Editing an antibody Fv against an L,D-transpeptidase domain

A surface that mixes aromatic rings with charges of both signs poses an awkward chemical problem. The rings offer something to pack against, but a binder that covers them must also accommodate the neighbouring polar groups, which give up their water as the interface closes. The site studied here was of this kind, with tryptophan, arginine and glutamate spread over strands and helices. It belonged to an L,D-TPase catalytic domain-containing protein from Pseudomonadota, and the sequence used may represent a single domain. All structures were computed rather than measured, and each effect was inferred by comparing how favourably the modelled interfaces were rated.

Target sequence: MSLSPPALLPEAERADLIRVWKARRWMAVYRDGIERAAFPVALGFAPQGHKREQGDGRTPEGEYIISGRNPRSRFHLSLRVSYPGPDDALQAREHGVDPGGDIMVHGTPSGRDGDWTQGCIAVSDAHVEWLWQRVAIGTRIVIAP

Starting antibody Fv: VH: QVQLQQSGAELVKPGASVKLSCKASGYTFTDYDMYWVKQRPGQGLEWIGEIDTETGKTNFNEKFKSKATLTVDKSSSTAYMQLSSLTSEDSAVYYCTRDFYIDYWGQGTLVTVSA VL: DIQMTQSPASLSVSVGETVTITCRASENIYNLLAWYQQKQGKSPQLLVYAADNLADGVPSRFSGSGSGTQYSLKINSLQSEDFGSYYCQHGVNGKKTFGGGTKLEIK

Modelled complex:
């Protein structure tokens, strides 16, 4: 009775770049330099500045990849961002803190407004469904301030 | 404030070409794509295509791929659309607009193709 | 390519009425849909993006809704400045196709 999420589309129809502009609360998705879709996002509850440690409520800034796919997320579908990267881990170690992790692009439960995550990037359930079919592990994601 | 200022009306003969301009101000030109839209008198809107103002890469509605050429001049923050081999079907108002969902529209340029 | 069917093509209504305009897509467009208003003699203006997000400065009597293949723009308590033409547009898979438009005339 459970339905599996849709399979990835053929490679030629997949995204090769995701861009997020935190100040704009905006995501755009590209293939071969052509924007394929764009939509609003919600950020972590402390949306200013790059994530530095577990629990700070900030959304990371920088260049990452999609490193995982979870079809059974509590937030519908989720795509894992490769935070912390090497530079993030180094900075956290120098400050004696846990950099955190588990930064996802995921869906949105009903009744959520504004920037409500712990640092993840939330989109609507319809938008994460669109992403799911087009975003493979290894897809670049660039998160700007 | 964001502004898209389009060039003035054009009266041209069939078979000729025309180059329309769209000068942007009030924002960083290369941060946003530029879109072009056609509207014939009394008719609806048609998307012509878009240009990435940073890279110059274009994406077209297939209907207009052989009709329109899109370019930019970053130094003057100006986008251009050249329409070739004009016919009466090309008589329309042409709009430039910034990005799909972040909506600033130029005032439109009327092109009239007349013998 | 995704076909967009907008209805009605025209509508004659009185000030104070509630109006609903619909767009149907030939396949799922994942809420990647915008609504525009064009007043006579003017450039179009964005009303709604991503199906249900009101653009800045748009009065709250406007709302967008829908999912999948069916989307609507609703105008509650129509005002005289609301007459003109309305267009939906999808932005899926690198294409930005407009619906055929709805001409809203004040009775």
């Amino acid at each position: 009775m459970s339905l599996s999420p849709p399979a990835l589309l053929p490679e030629a129809e997949r995204a090769d770049l995701i861009r997020v502009w935190k100040a704009r609360r905006w995501m755009a998705v590209y293939r071969d330099g052509i924007e394929r879709a764009a939509f609003p996002v919600a950020l972590g509850f402390a949306p200013q500045g790059h994530k530095r440690e577990q629990g700070d409520g900030r959304t990371p800034e920088g260049e990452y990849i999609i490193s995982g796919r979870n079809p059974r997320s509590r937030f519908h579908l989720s795509l894992r961002v490769s935070y912390p990267g090497p530079d993030d881990a180094l900075q956290a170690r120098e400050h004696g803190v846990d950099p955190g992790g588990d930064i996802m692009v995921h869906g949105t439960p009903s009744g959520r407004d504004g920037d409500w995550t712990q640092g993840c990037i939330a989109v609507s359930d319809a938008h994460v469904e669109w992403l799911w079919q087009r975003v493979a592990i290894g897809t670049r994601i660039v998160i700007a301030p | 404030q964001v502004q898209l200022q389009q060039s003035g009306a054009e009266l041209v003969k069939p078979g000729a070409s025309v180059k329309l301009s769209c000068k942007a101000s009030g924002y960083t030109f290369t941060d946003y794509d530029m879109y072009w839209v056609k509207q014939r008198p009394g008719q609806g809107l048609e998307w012509i295509g878009e240009i990435d103002t940073e890279t110059g890469k274009t994406n077209f509605n297939e209907k207009f791929k052989s009709k329109a050429t899109l370019t930019v001049d970053k130094s003057s923050s100006t986008a251009y659309m050249q329409l070739s081999s004009l016919t009466s079907e090309d008589s329309a108002v042409y709009y430039c607009t910034r990005d799909f969902y972040i909506d600033y529209w130029g005032q439109g340029t009327l092109v009239t193709v007349s013998a | 390519d995704i076909q967009m069917t907008q209805s009605p093509a025209s509508l004659s209504v009185s000030v104070g009425e509630t109006v609903t305009i619909t767009c149907r897509a030939s396949e799922n467009i994942y809420n990647l849909l915008a609504w525009y208003q064009q007043k006579q003699g003017k450039s179009p203006q964005l009303l709604v993006y991503a199906a249900d997000n009101l653009a800045d400065g748009v009065p709250s009597r406007f709302s967008g809704s829908g999912s999948g293949t069916q989307y609507s723009l609703k105008i509650n308590s129509l005002q005289s400045e609301d007459f003109g033409s309305y267009y939906c547009q999808h932005g899926v898979n690198g294409k930005k196709t407009f619906g055929g438009g709805t001409k809203l005339e004040i009775k």

Residues were numbered sequentially along each chain, not by an antibody convention. In the starting model, the heavy chain lay against target R24, W26, A38 and the stretch from D32 to E35. The light chain covered target A37, F39, P40 and the helical residues from A126 to W130, and paired its backbone with that of target R36. A script chose the edits, and each mutant was built on, and compared with, the best design so far.

The first mutant combined heavy Y101N with light Y30G and was predicted to weaken binding severely. Heavy Y101 had rested against target W26 and A38, while light Y30 had covered target A126, E129 and W130 and made a backbone hydrogen bond with H127. The mutant could not be placed reliably on the target. Removing an aromatic ring from each chain probably cost too much contact surface, although the two losses could not be separated.

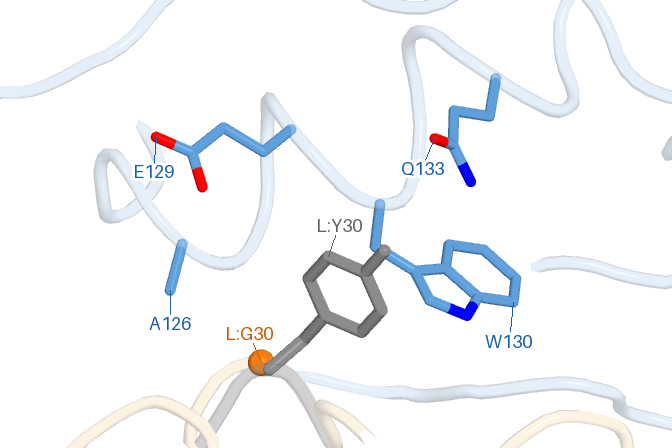
Light Y30G, overlaid on the earlier pose near target A126, E129, W130 and Q133, with the old side chain gray, the new one orange and target residues blue. Throughout, dashed lines are the polar contacts of just the one model drawn; the discussion ignores those that don't recur across predictions.

Heavy T58P came out far behind in the prediction. This CDR-H2 threonine had only grazed target I34, and the mutant's placement was uncertain. Proline restricts the backbone and lacks an amide hydrogen, so it may have disturbed the flanking heavy K57 and N59, both of which lay against target I34.

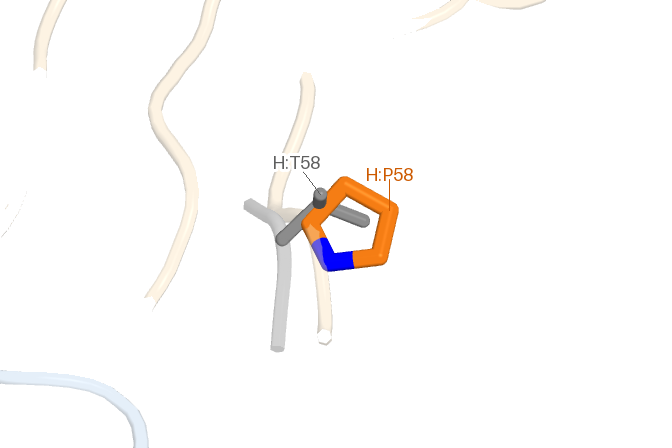
Heavy T58P, overlaid on the earlier pose, with no target residue near enough to be drawn.

Light Y30E was predicted to diminish binding sharply. No dependable pose emerged to replace the tyrosine's contacts with the target helix. Glutamate would have brought a negative charge near target E129, but glycine had fared poorly here too, in a paired edit, so loss of the ring was the simpler shared explanation.

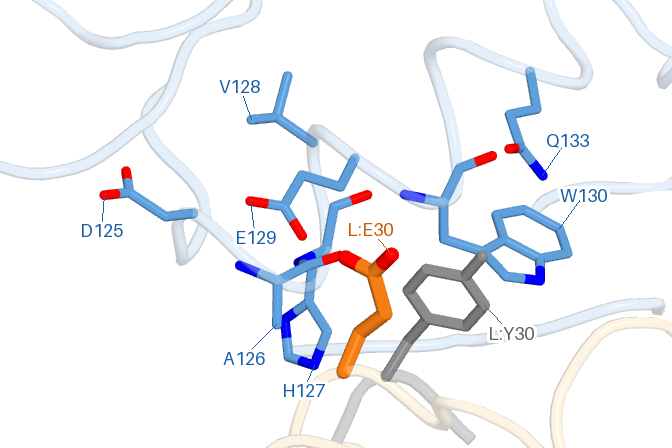
Light Y30E, overlaid on the earlier pose beside target D125 to W130 and Q133.

Heavy Y35V together with light A50M fell far behind in the prediction. Heavy Y35 had made marginal contact with target E35, and light A50 had sat against target P40. Methionine may have been too long for the space that alanine occupied, but with two edits and no trustworthy pose, the cause remained open.

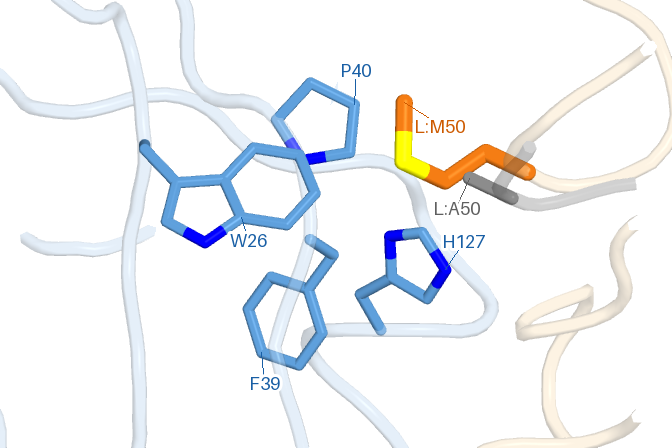
Light A50M, overlaid on the earlier pose among target W26, F39, P40 and H127.

For light N53S, the prediction was a large weakening of binding. This CDR-L2 asparagine had merely brushed target P40, yet the serine mutant found no well-defined position on the target. So slight a contact did not explain the result.

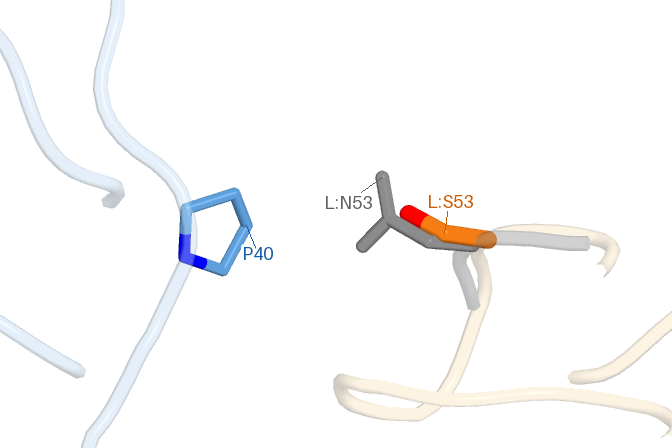
Light N53S, overlaid on the earlier pose near target P40.

The pair heavy F100W and light N93H was predicted to diminish binding greatly. Heavy F100 had no consistent contact with the target at this stage, whereas light N93 shared a backbone hydrogen bond with target R36. Both replacements were bulkier, and either might have obstructed the approach, though the modelled complex was too uncertain to show it.

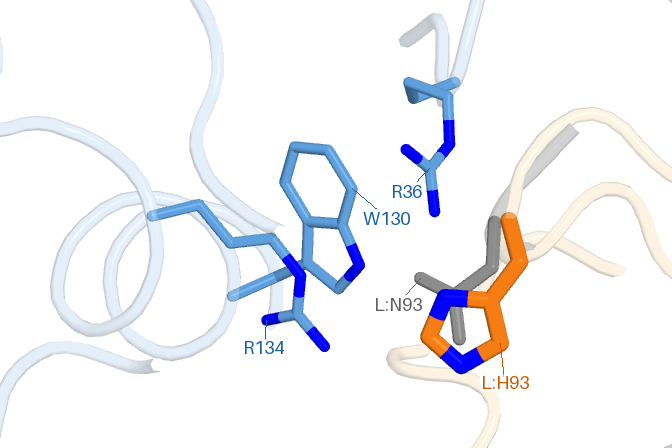
Light N93H, overlaid on the earlier pose near target R36, W130 and R134.

Light L32Y with light N93I came out far behind in the prediction. Light L32 had nestled among target A37, F39, H127 and W130, where a longer side chain with a hydroxyl might not have fitted. Isoleucine also put a branched, nonpolar group at the position that paired with target R36. The mutant had no reliable pose, and neither edit could be singled out.

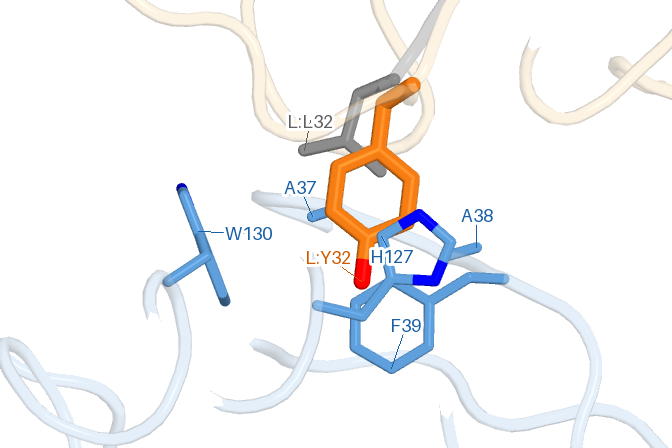
Light L32Y, overlaid on the earlier pose among target A37, A38, F39, H127 and W130.

Light G94R was predicted to weaken binding drastically. The glycine had formed a backbone hydrogen bond with target R36, and no credible arrangement was found with arginine. Glycine permits close approach and unusual backbone angles, both of which arginine may have prevented while adding a positive charge near target R36.

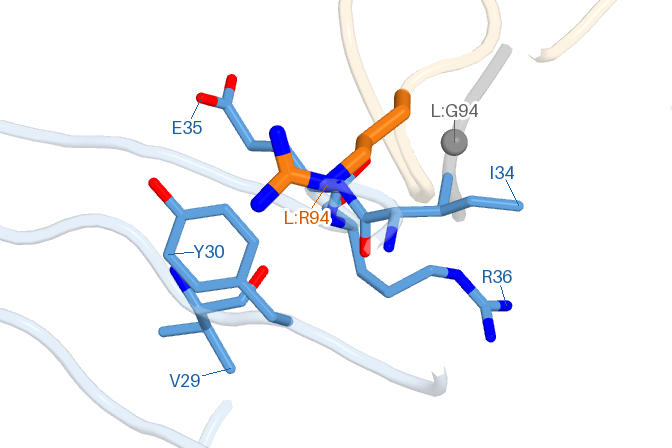
Light G94R, overlaid on the earlier pose near target V29, Y30, I34, E35 and R36.

With light N93T alone, predicted binding diminished steeply. Threonine could in principle have kept the backbone bond to target R36, yet the mutant could not be docked with confidence. Taken with the histidine and isoleucine mutants, this suggested that side-chain shape mattered here, perhaps because asparagine suited the loop conformation or the space beside target W130 and R134.

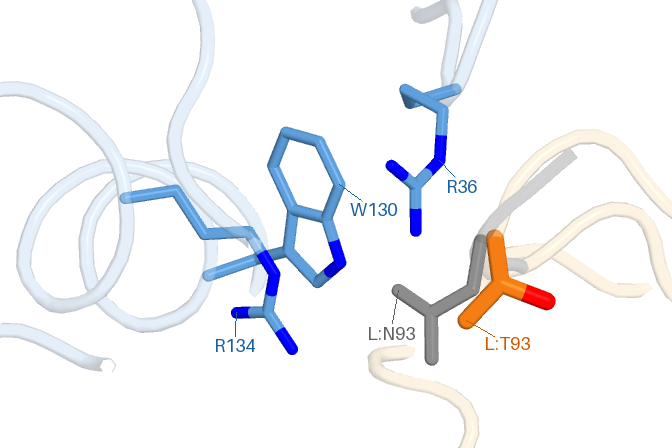
Light N93T, overlaid on the earlier pose near target R36, W130 and R134.

Light G91S was predicted to boost binding greatly and became the best design so far. Glycine had skimmed target R36 and A37, and serine only skimmed R36, so the important change appeared to lie elsewhere. Heavy F100, previously without a steady contact, now lay along target E35, R36 and A37, while contacts from heavy K57 to target G33 and light A50 to target P40 disappeared. The serine may have adjusted how the two CDR3 loops met, presenting the phenylalanine to the target strand.

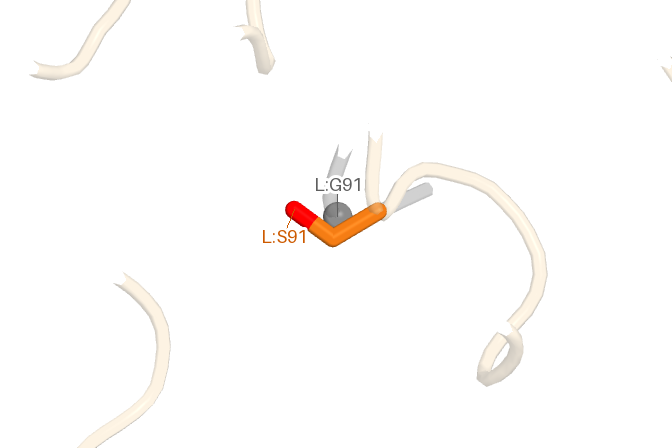
Light G91S, with no target residue close enough to appear.

Heavy D33S combined with heavy F100D came out far behind in the prediction. Serine removed a negative charge near target E35, which might have been helpful alone. Aspartate, however, introduced another in place of the ring that had covered target E35 to A38. The pose was no longer dependable, plausibly because that packing was lost, though the pair did not establish this.

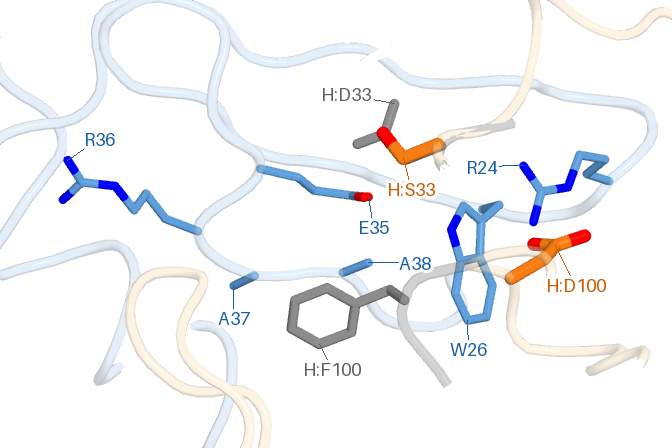
Heavy F100D and D33S, overlaid on the earlier pose near target R24, W26 and E35 to A38.

Heavy F100L was predicted to weaken binding, clearly though not drastically. Leucine kept no steady contact with the strand that phenylalanine had covered. A hydrogen bond from heavy Y101 to the target A38 backbone was also lost, as was the contact of light L32 with target W130, while heavy K57 and light A50 regained target G33 and P40. Hydrophobicity alone therefore seemed insufficient, and the broad, flat ring appeared to matter.

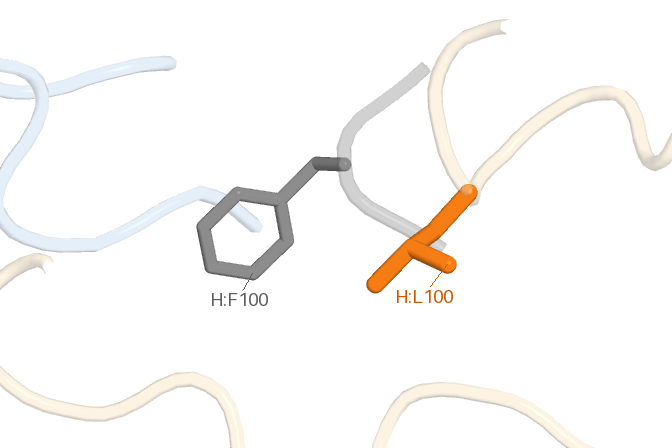
Heavy F100L, with the old binder overlaid on the new pose and no target residue near enough to be drawn.

Heavy Y35G with light V92L came out ahead in the prediction, and both edits were carried forward alongside light S91. Glycine gave up the tyrosine's faint contact with target E35, leucine brushed target R36 and W130 as valine had, and heavy K57 recovered its contact with target G33. These small changes did not explain the gain or assign it to either edit. They did show that heavy Y35 was dispensable in this background.

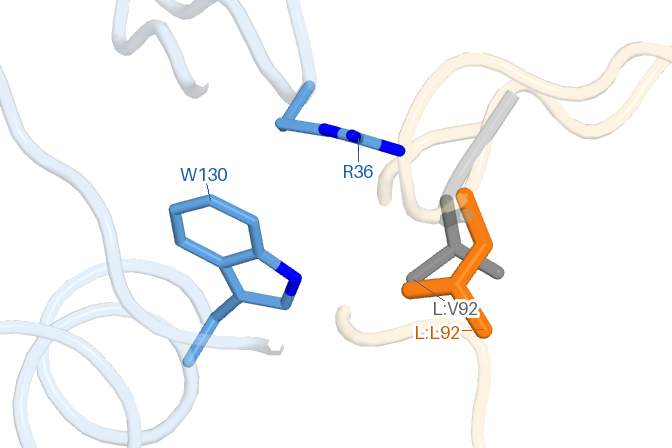
Light V92L beside target R36 and W130.

Heavy D33Y with heavy F100V was predicted to diminish binding substantially. The tyrosine removed the like-charge pairing with target E35, lay against target Y30 and E35, and hydrogen-bonded to the target G33 backbone. Valine, however, reached only target E35, and light N93 lost a hydrogen bond that it had by then formed with target R134. The new contacts apparently did not compensate, consistent with the earlier cost of replacing heavy F100.

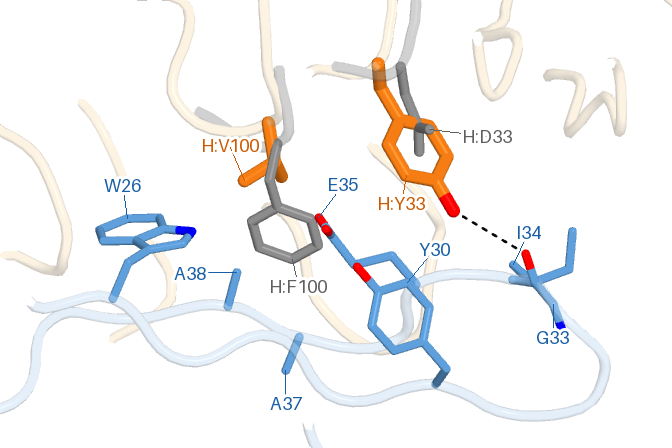
Heavy F100V and D33Y near target W26, Y30, G33, I34, E35, A37 and A38.

Heavy T58Y and light A50Y together finished far behind in the prediction. The threonine had been at the fringe of target I34 and the alanine close to target P40, and the mutant yielded no reliable complex. As with methionine, crowding at light position 50 was plausible, but neither enlargement had been tested alone.

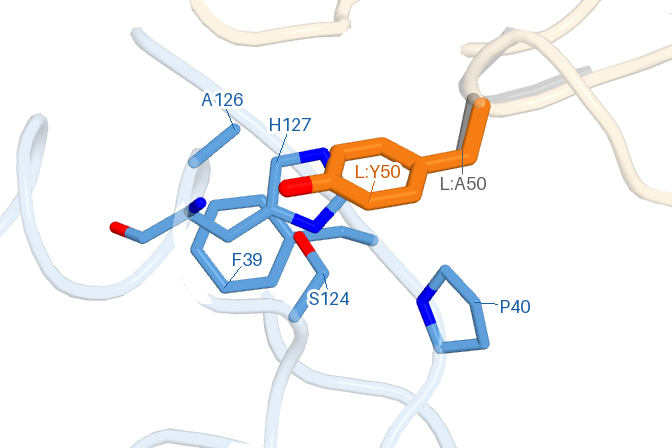
Light A50Y, overlaid on the earlier pose near target F39, P40, S124, A126 and H127.

Heavy I102F with light N93D was predicted to strengthen binding and became the best design so far. Neither residue at heavy position 102 made a steady target contact. Light D93 kept the backbone bond to target R36 and a hydrogen bond to W130, added packing against W130, and turned the hydrogen bond with R134 into a salt bridge. Heavy Y101 gained contact with target A38, and heavy K57 lost G33. Unlike histidine, isoleucine or threonine, aspartate preserved asparagine's shape while complementing the arginine's charge. It was the likelier source of the gain, although an indirect effect of heavy F102 could not be excluded.

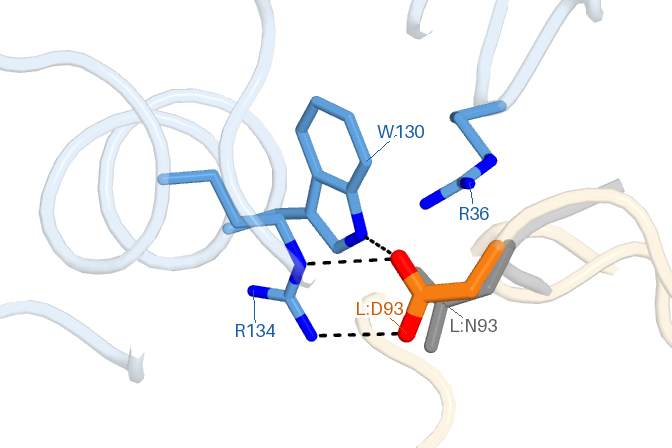
Light N93D with target R36, W130 and R134.

Heavy D99S with light N31S left predicted binding essentially unchanged and was not retained. The salt bridge from heavy D99 to target R24 vanished, light S31 only grazed target A126 and H127 where asparagine had rested on A126, and heavy Y101 lost its packing against target A38. New contacts, from heavy Y32 to target R24 and heavy K57 to target D32 and G33, may have offset these losses.

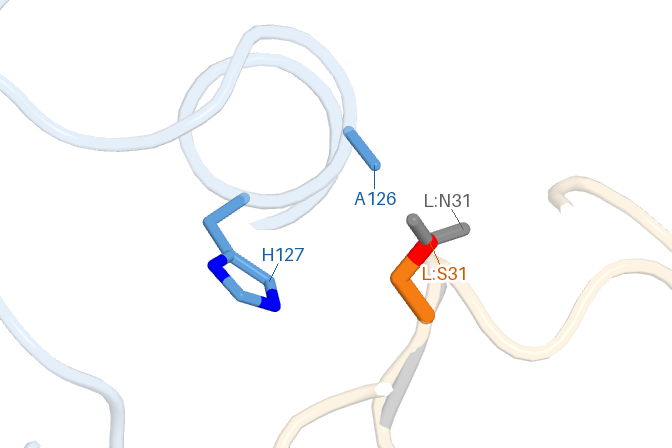
Light N31S near target A126 and H127.

The best design overall carried heavy Y35G and I102F with light G91S, V92L and N93D. It came out far ahead of the start in the prediction, and its interface was modelled with confidence.

Final design: VH: QVQLQQSGAELVKPGASVKLSCKASGYTFTDYDMGWVKQRPGQGLEWIGEIDTETGKTNFNEKFKSKATLTVDKSSSTAYMQLSSLTSEDSAVYYCTRDFYFDYWGQGTLVTVSA VL: DIQMTQSPASLSVSVGETVTITCRASENIYNLLAWYQQKQGKSPQLLVYAADNLADGVPSRFSGSGSGTQYSLKINSLQSEDFGSYYCQHSLDGKKTFGGGTKLEIK

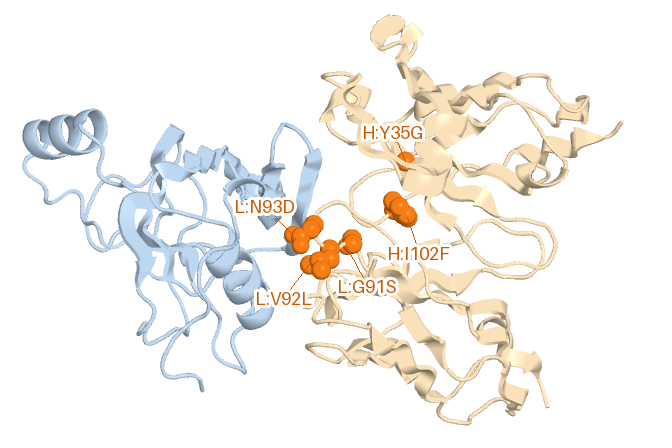
The final complex, with the target pale blue, the binder pale orange and side chains differing from the start as orange spheres.

Against this target, the predictions favoured aromatic cover of both the strands and the helix: phenylalanine at heavy 100 along target E35 to A38, tyrosine at heavy 101 against target W26 and A38, and tyrosine at light 30 against target E129 and W130. Light L32 and Y49 extended that cover to target F39 and P40. In CDR-L3, the predictions favoured serine at 91, glycine at 94 and an asparagine-shaped side chain at 93, probably best as an aspartate facing target R134, with the backbone paired to target R36. The salt bridge to target R24 appeared replaceable. Changes to avoid were smaller side chains at heavy 100 or light 30, proline at heavy 58, serine at light 53, threonine at light 93 and arginine at light 94. On the weaker evidence of paired edits, the predictions also disfavoured added bulk at light 32 and 50.